The binder covers a helical surface of a bacterial YCII-related domain-containing protein. Small, mostly nonpolar side chains make up much of this patch, with a glutamate on one helix and an arginine on another offering polar partners.

Target sequence: MYILLLTYTAPLEAVDAELEAHKVWVGEHFATGAFVLAGRRVPRSGGFILATGLAREALDRIIAADPFVTAGVAVYDVYEVAPTKAADALKGLLPAD

Starting design, an 80-residue minibinder: SKYSEELKALLREFAEEARRGVEEGGSSEELDALVVRIAQRLRKEFGGSDPSFYIELYSRVIPAPSFEELLRVLEEAIAQ

Co-folded model of the target and the binder:
Amino acid sequence: MYILLLTYTAPLEAVDAELEAHKVWVGEHFATGAFVLAGRRVPRSGGFILATGLAREALDRIIAADPFVTAGVAVYDVYEVAPTKAADALKGLLPAD
Amino acid sequence: SKYSEELKALLREFAEEARRGVEEGGSSEELDALVVRIAQRLRKEFGGSDPSFYIELYSRVIPAPSFEELLRVLEEAIAQ
């Protein structure tokens, strides 16, 4: 499982110009099950994504295709995590036995 | 047919690139670049028209571990 931290590197006007294409890209990976949670950072400085069920190589391909990355308006930091505990609603994110 | 002839023509072009990767022993960086280009073109061509078929193809292309598997995914899609 991976925690993706997205940081804007351009003025919000430039980020907003790519926002609809970025939302399409996010929606595609929710539809495949690769993304399981996403949101904006507070205050507005970027976002986060929780990704699962992928090898790092596949994740890197997904990140490289983000319209924010291709437009040069954001960068990602990627942290691999191994979940060991979850609330009942999120138990499906734990590793299989 | 599951996909349009325009999309199939595009997939045939990418299948020829994947075939060259199989035959010439292409690098992991070359595989990554091809996969990203395919994903970007699929989003551009389909990114709001038929999500069920588009998403299925996308989910097989993105994790492809080799040029051989990528080629297989593309050829199966062309046949549909």
């Amino acid at each position: 499982m991976y925690i993706l931290l997205l940081t804007y590197t351009a003025p919000l006007e430039a980020v907003d110009a790519e926002l609809e294409a970025h939302k399409v890209w996010v929606g595609e990976h929710f539809a495949t099950g690769a993304f399981v949670l996403a949101g904006r950072r507070v205050p507005r400085s970027g976002g986060f994504i929780l990704a699962t069920g992928l090898a790092r190589e596949a994740l890197d391909r997904i990140i490289a295709a983000d319209p924010f990355v291709t437009a040069g308006v954001a960068v990602y930091d990627v942290y691999e995590v191994a979940p060991t505990k979850a609330a009942d609603a999120l138990k499906g994110l734990l590793p299989a036995d | 047919s599951k996909y349009s002839e325009e999309l199939k023509a595009l997939l045939r072009e990418f299948a020829e690139e994947a075939r060259r990767g199989v035959e010439e022993g292409g690098s992991s960086e070359e595989l990554d670049a091809l996969v990203v280009r395919i994903a970007q073109r699929l989003r551009k061509e389909f990114g709001g028209s038929d999500p069920s078929f588009y998403i299925e193809l996308y989910s097989r292309v993105i994790p492809a571990p080799s040029f051989e598997e990528l080629l297989r995914v593309l050829e199966e899609a062309i046949a549909q």

All structures and effects on binding described here are predicted by a model, and none is measured in a laboratory.

The binder's second helix lies against target Arg61, Ala64 and Ala65 and reaches across to Val24, Glu28 and Pro67. Its third helix runs from the region of target Glu28 and Thr32 to target Ala58 and Ile62. Each round mutates the parent, meaning the best design so far, and is compared with it.

## Round 1: L31W and Y58I

Together, L31W and Y58I score below the parent. Binder Leu31 only grazes target Arg61, while binder Tyr58 hydrogen-bonds to target Glu28 and rests against Glu28 and His29. The variant cannot be placed reliably on the target. Isoleucine lacks the hydroxyl for that bond, but either mutation could be responsible, and both are dropped.

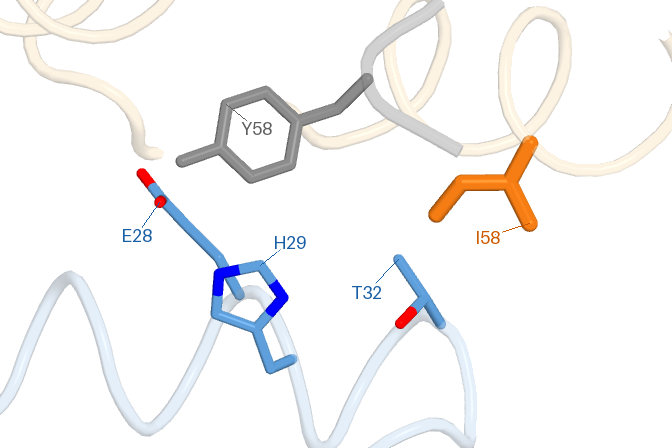
Y58I overlaid on the parent's pose, with the old side chain gray, the new one orange, and target Glu28, His29 and Thr32 blue. The close-ups each come from a single predicted structure, whose polar contacts are dashed; the text follows the consensus of the predictions, so the two can differ.

## Round 2: V36I

V36I scores below the parent. Binder Val36 nestles against target Arg61, Ala64 and Ala65, and with isoleucine the predicted arrangement becomes uncertain. The side chain grows by just one carbon, which suggests that this site has little spare room.

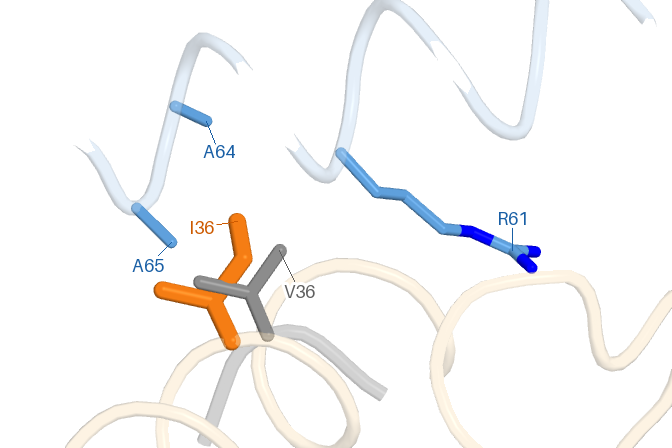
V36I beside target Arg61, Ala64 and Ala65.

## Round 3: L31K

With L31K, the design scores below the parent. Leucine's faint contact with target Arg61 gives way to a complex with no dependable geometry. Repulsion between lysine and arginine is conceivable, but so is a cost from removing a nonpolar side chain that supports the binder's fold.

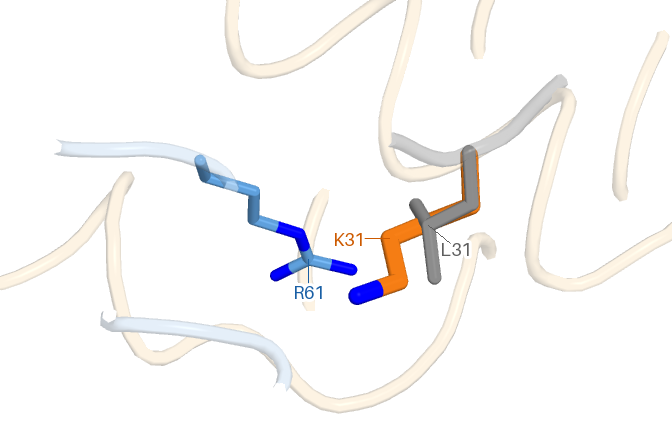
L31K superimposed on the parent's pose near target Arg61.

## Round 4: L31E

The L31E variant also scores below the parent. Glutamate could in principle pair with target Arg61, which the leucine merely brushes, yet no convincing complex emerges. Since both charges fare poorly, the leucine's nonpolar character probably matters more than electrostatics here. Binder Leu31 stays.

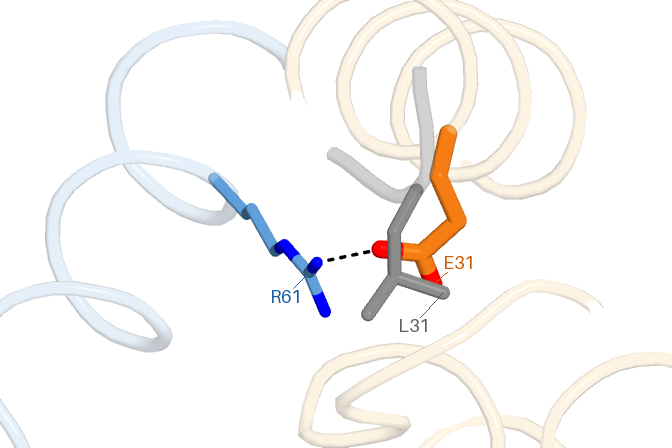
L31E next to target Arg61.

## Round 5: V35L

V35L scores below the parent, still the starting design. Binder Val35 leans on target Arg61, whereas the leucine variant has no clear placement. Both side chains are hydrophobic, so leucine's greater length or different branching is the likelier difficulty.

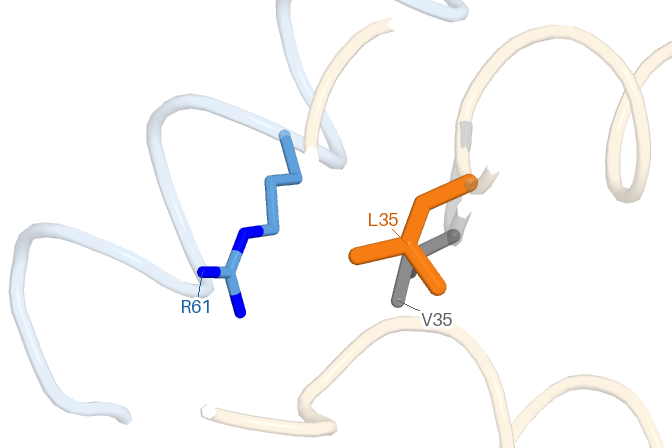
V35L alongside target Arg61.

## Round 6: Q40V

Q40V scores far above the parent. On the binder's second helix, Gln40 only skims target Ala64, Ala65 and Thr70, while valine settles against Ala65. An alanine's methyl group offers nothing to glutamine's polar amide, so a compact hydrocarbon plausibly makes a better neighbor. This variant becomes the parent.

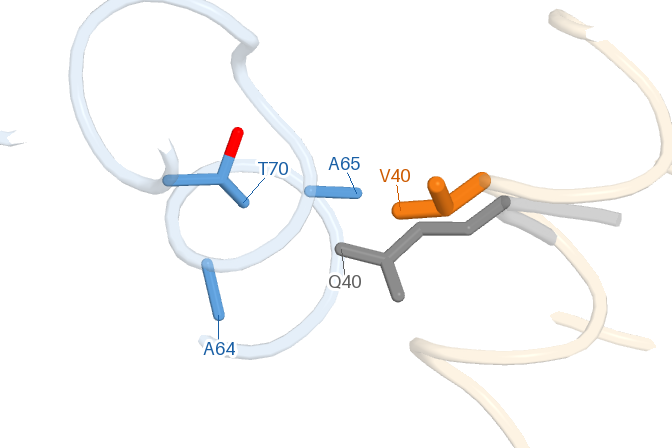
Q40V with target Ala64, Ala65 and Thr70.

## Round 7: I62M

I62M scores far below the new parent. Binder Ile62 fits against target Ala58 and Ile62, and its backbone hydrogen-bonds to target Arg61. Methionine keeps that bond and the contact with target Ile62, but shifts its packing from Ala58 to Arg61. Elsewhere, binder Arg43 gains a salt bridge to target Glu28. That gain apparently cannot make up for losing isoleucine's stiffer, branched fit, and the mutation is discarded.

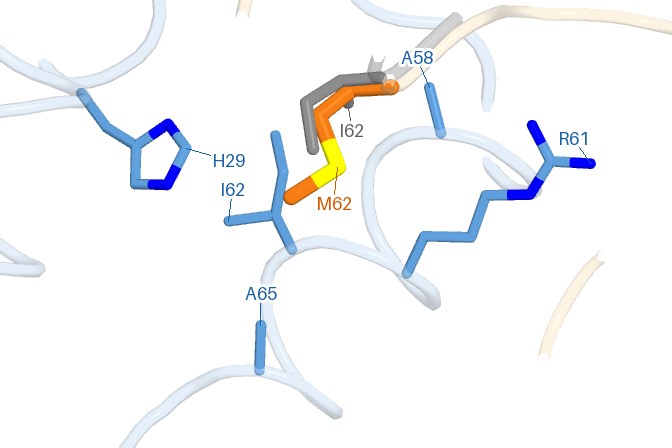
I62M among target His29, Ala58, Arg61, Ile62 and Ala65.

## Round 8: A39L

Introducing A39L gives a design that scores above the parent. Binder Ala39 hardly reaches target Ala65, but leucine is long enough to press against it. The larger side chain probably fills space left open beside binder Val40, burying more nonpolar surface. A39L is carried forward with Q40V.

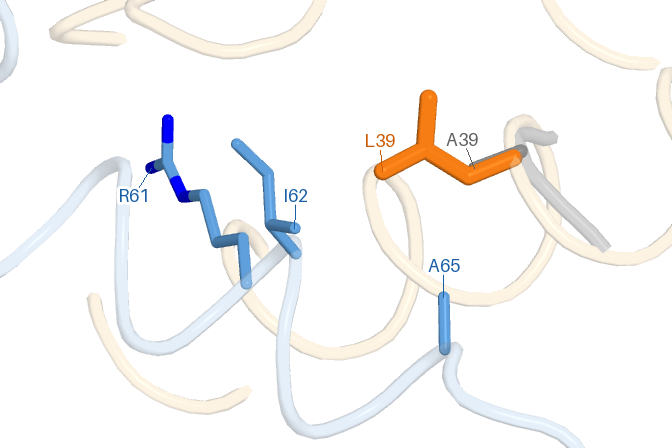
A39L facing target Arg61, Ile62 and Ala65.

## Round 9: I62G

The I62G variant scores far below the parent. Glycine has no side chain to replace isoleucine's packing against target Ala58 and Ile62, and the binder's position becomes unreliable. Its backbone could still bond to target Arg61, so the likelier costs are lost hydrophobic contact and a more flexible third helix.

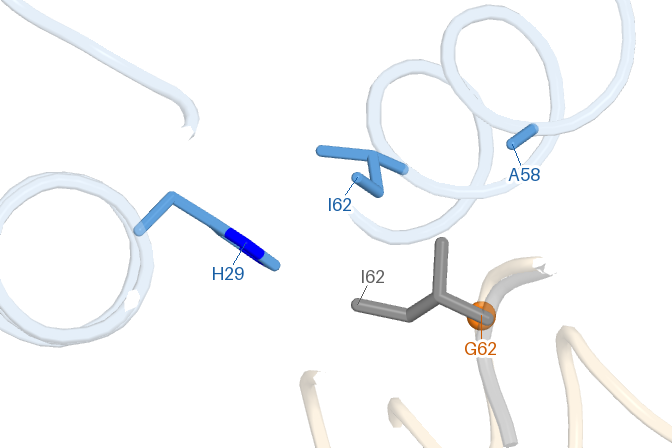
I62G near target His29, Ala58 and Ile62.

## Round 10: D32I

D32I scores far below the parent. Binder Asp32 forms a salt bridge with target Arg61, which isoleucine cannot do, and the variant finds no well-defined seat. The charged tip of this arginine seems to need an acidic partner, even though nonpolar groups suit the surface nearby.

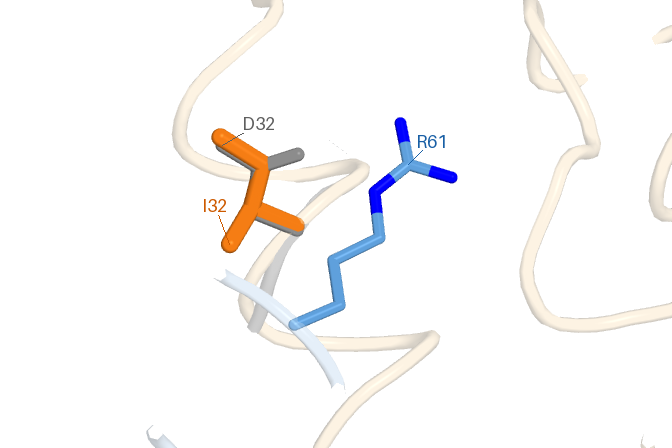
D32I opposite target Arg61.

## Round 11: G48V and Y58A

Combined, G48V and Y58A score far below the parent. Gly48, in a binder loop, lightly touches target Val24, and binder Tyr58 engages target Glu28 and His29. Neither replacement keeps a consistent contact. Binder Ile55 also loses its packing against target Thr32, although binder Arg43 picks up a hydrogen bond to the backbone of target Ala65. Alanine may leave a gap, or valine may strain the loop, and this round cannot separate the two.

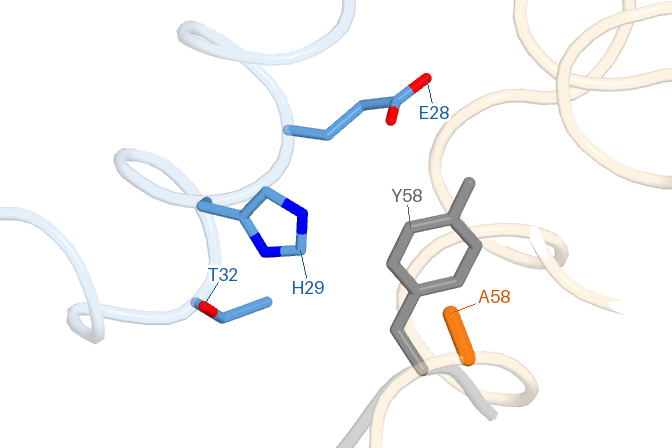
Y58A with target Glu28, His29 and Thr32.

## Round 12: Y54A and I62E

Y54A with I62E scores far below the parent, and the modelled complex is uncertain. Alanine removes the ring and hydroxyl with which binder Tyr54 packs against and hydrogen-bonds to target Glu28. Glutamate puts a charge where binder Ile62 meets the nonpolar target Ala58 and Ile62. Either change could be costly, and neither is kept.

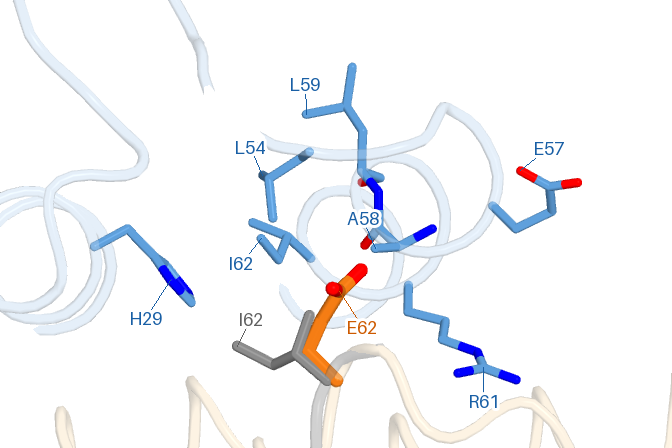
I62E overlaid on the parent's pose, with target residues including Glu57, Ala58, Arg61 and Ile62.

## Round 13: L39M and Y58L

The pair L39M and Y58L scores above the parent. Where binder Leu39 contacts target Ala65, the longer, flexible methionine also reaches target Arg61 and Ile62. Binder Leu58 still lies against target Glu28, but gives up tyrosine's hydrogen bond and its contact with target His29. Broader packing by methionine may outweigh those losses, though neither mutation is tested alone. Both join Q40V in the new parent.

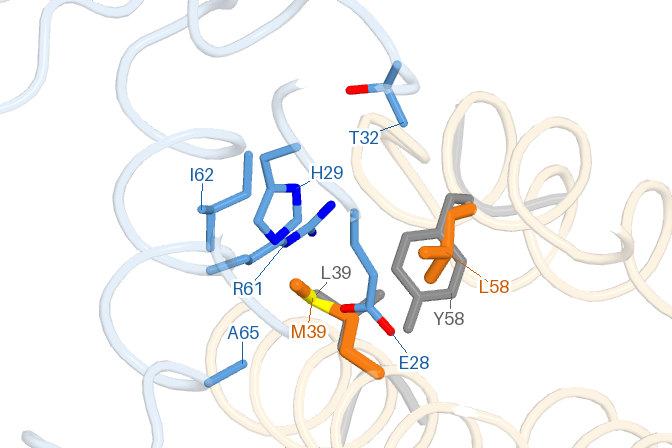
L39M and Y58L with target Glu28, His29, Thr32, Arg61, Ile62 and Ala65.

## Round 14: V40L and I55K

With V40L and I55K, the design scores far below the parent. Leucine at binder position 40 touches target Ala65, as valine does. Binder Ile55 spans target Glu28, Ala31 and Thr32, but lysine retains only Ala31 and forms no salt bridge with the glutamate. The lost packing points toward I55K, although a cost from the larger leucine cannot be excluded.

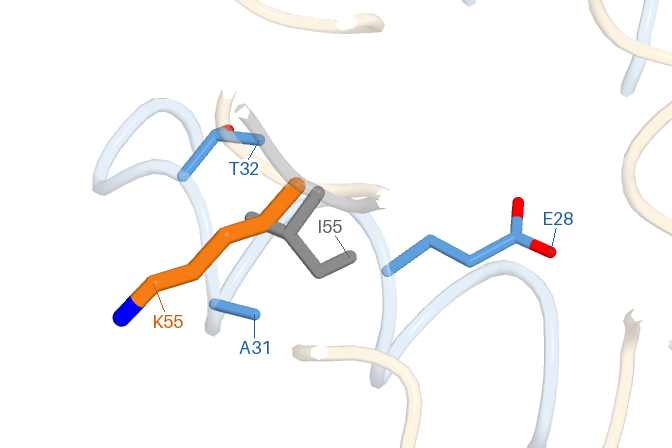
I55K beside target Glu28, Ala31 and Thr32.

## Round 15: R43E and I62V

R43E and I62V together score far below the parent, leaving no trustworthy placement. Binder Arg43 stretches across target Val24, Trp25, Glu28 and Pro67, whereas glutamate is shorter and could repel Glu28. Valine keeps the branching of binder Ile62 but offers less bulk to target Ala58 and Ile62. Each mutation's share of the loss is unknown.

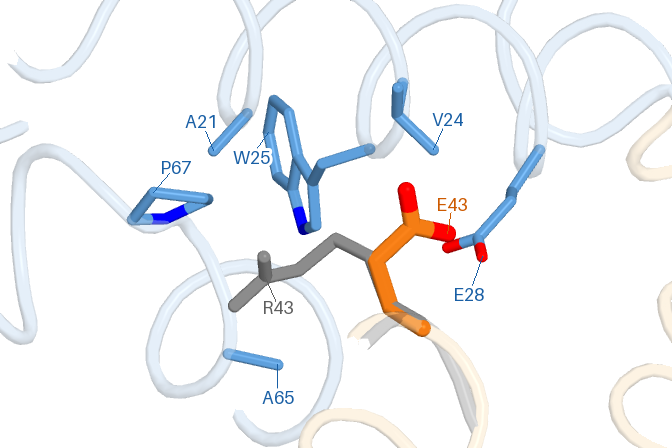
R43E superimposed on the parent's pose, with target residues including Val24, Trp25, Glu28 and Pro67.

## Round 16: V40I and Y54F

The variant carrying V40I and Y54F scores far below the parent, and its orientation on the target is unresolved. Isoleucine adds a carbon where binder Val40 meets target Ala65. Phenylalanine keeps the ring of binder Tyr54 but lacks the hydroxyl that bonds to target Glu28. Crowding, the missing bond or both might explain why such small changes cost so much.

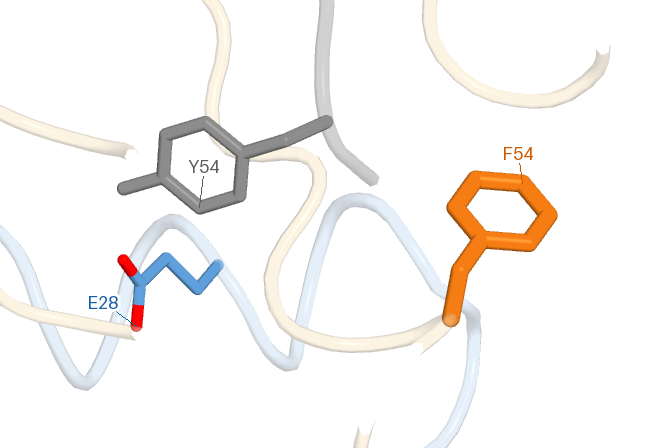
Y54F laid over the parent's pose beside target Glu28.

## Round 17: V35E

V35E scores far below the parent. Valine's packing against target Arg61 is replaced by an uncertain complex with no identifiable salt bridge. Taken with V35L, this suggests that binder position 35 needs a small nonpolar side chain. Being close to an arginine does not by itself make a site suitable for an acid.

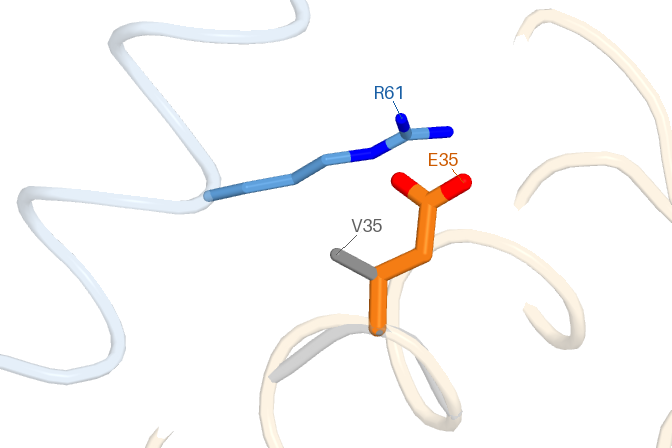
V35E overlaid on the parent's pose near target Arg61.

## Round 18: I55M and A64M

Paired, I55M and A64M score far below the parent. Binder Ile55 covers target Glu28, Ala31 and Thr32, and the backbone of binder Ala64, in a loop, hydrogen-bonds to target Arg61. The variant cannot be positioned with confidence, so its contacts do not reveal the cause. The parent is retained.

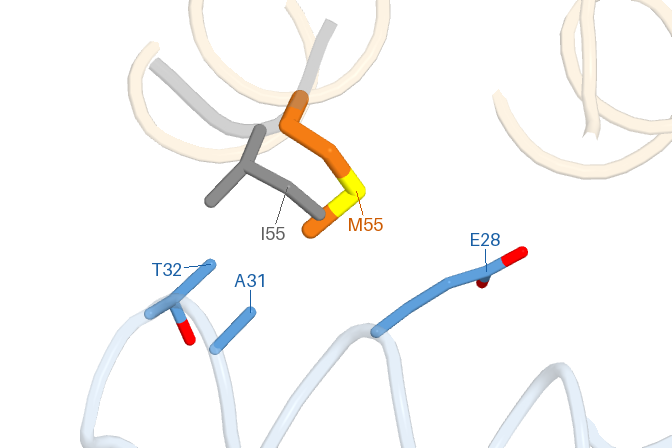
I55M with target Glu28, Ala31 and Thr32.

## The resulting design

The best design is the one from round 13. It differs from the start by A39M, Q40V and Y58L, scores far above it, and has a confidently predicted interface.

Final sequence: SKYSEELKALLREFAEEARRGVEEGGSSEELDALVVRIMVRLRKEFGGSDPSFYIELLSRVIPAPSFEELLRVLEEAIAQ

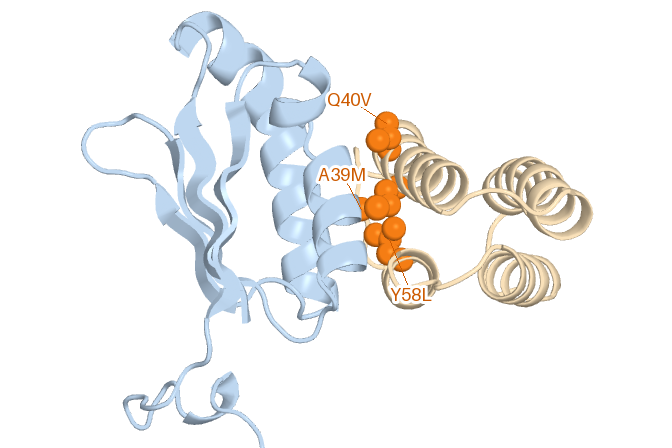
The whole final complex, with the target pale blue, the binder pale orange, and the side chains changed by A39M, Q40V and Y58L as orange spheres.

## What this target wants

The predictions favor close nonpolar packing around target Ala65. Valine at binder position 40 gives the clearest gain, and position 39 benefits from a longer hydrophobic side chain, either leucine or, alongside Y58L, methionine. Binder positions 35 and 36 do best as valine among the residues tried.

Around target Arg61, the favored arrangement combines that packing with a salt bridge from binder Asp32 and backbone hydrogen bonds from binder Ile62 and Ala64. Isoleucine at binder position 62 also covers target Ala58 and Ile62, and neither methionine nor glycine stands in for it.

Around target Glu28, the best design uses the long side chain of binder Arg43, the hydrogen-bonding ring of Tyr54, and the nonpolar Ile55 and Leu58. The evidence is less direct here, because these positions change only in paired mutations, but the hydrogen bond from position 58 is evidently dispensable in the final design.

For predicted affinity, the changes to avoid are charges at binder positions 31 and 35, extra bulk at 35 and 36, loss of the acid at 32, and replacement of the isoleucine at 62. The predictions most clearly favor adding nonpolar contact where the second helix falls just short of target Ala65, while preserving the close fit around it.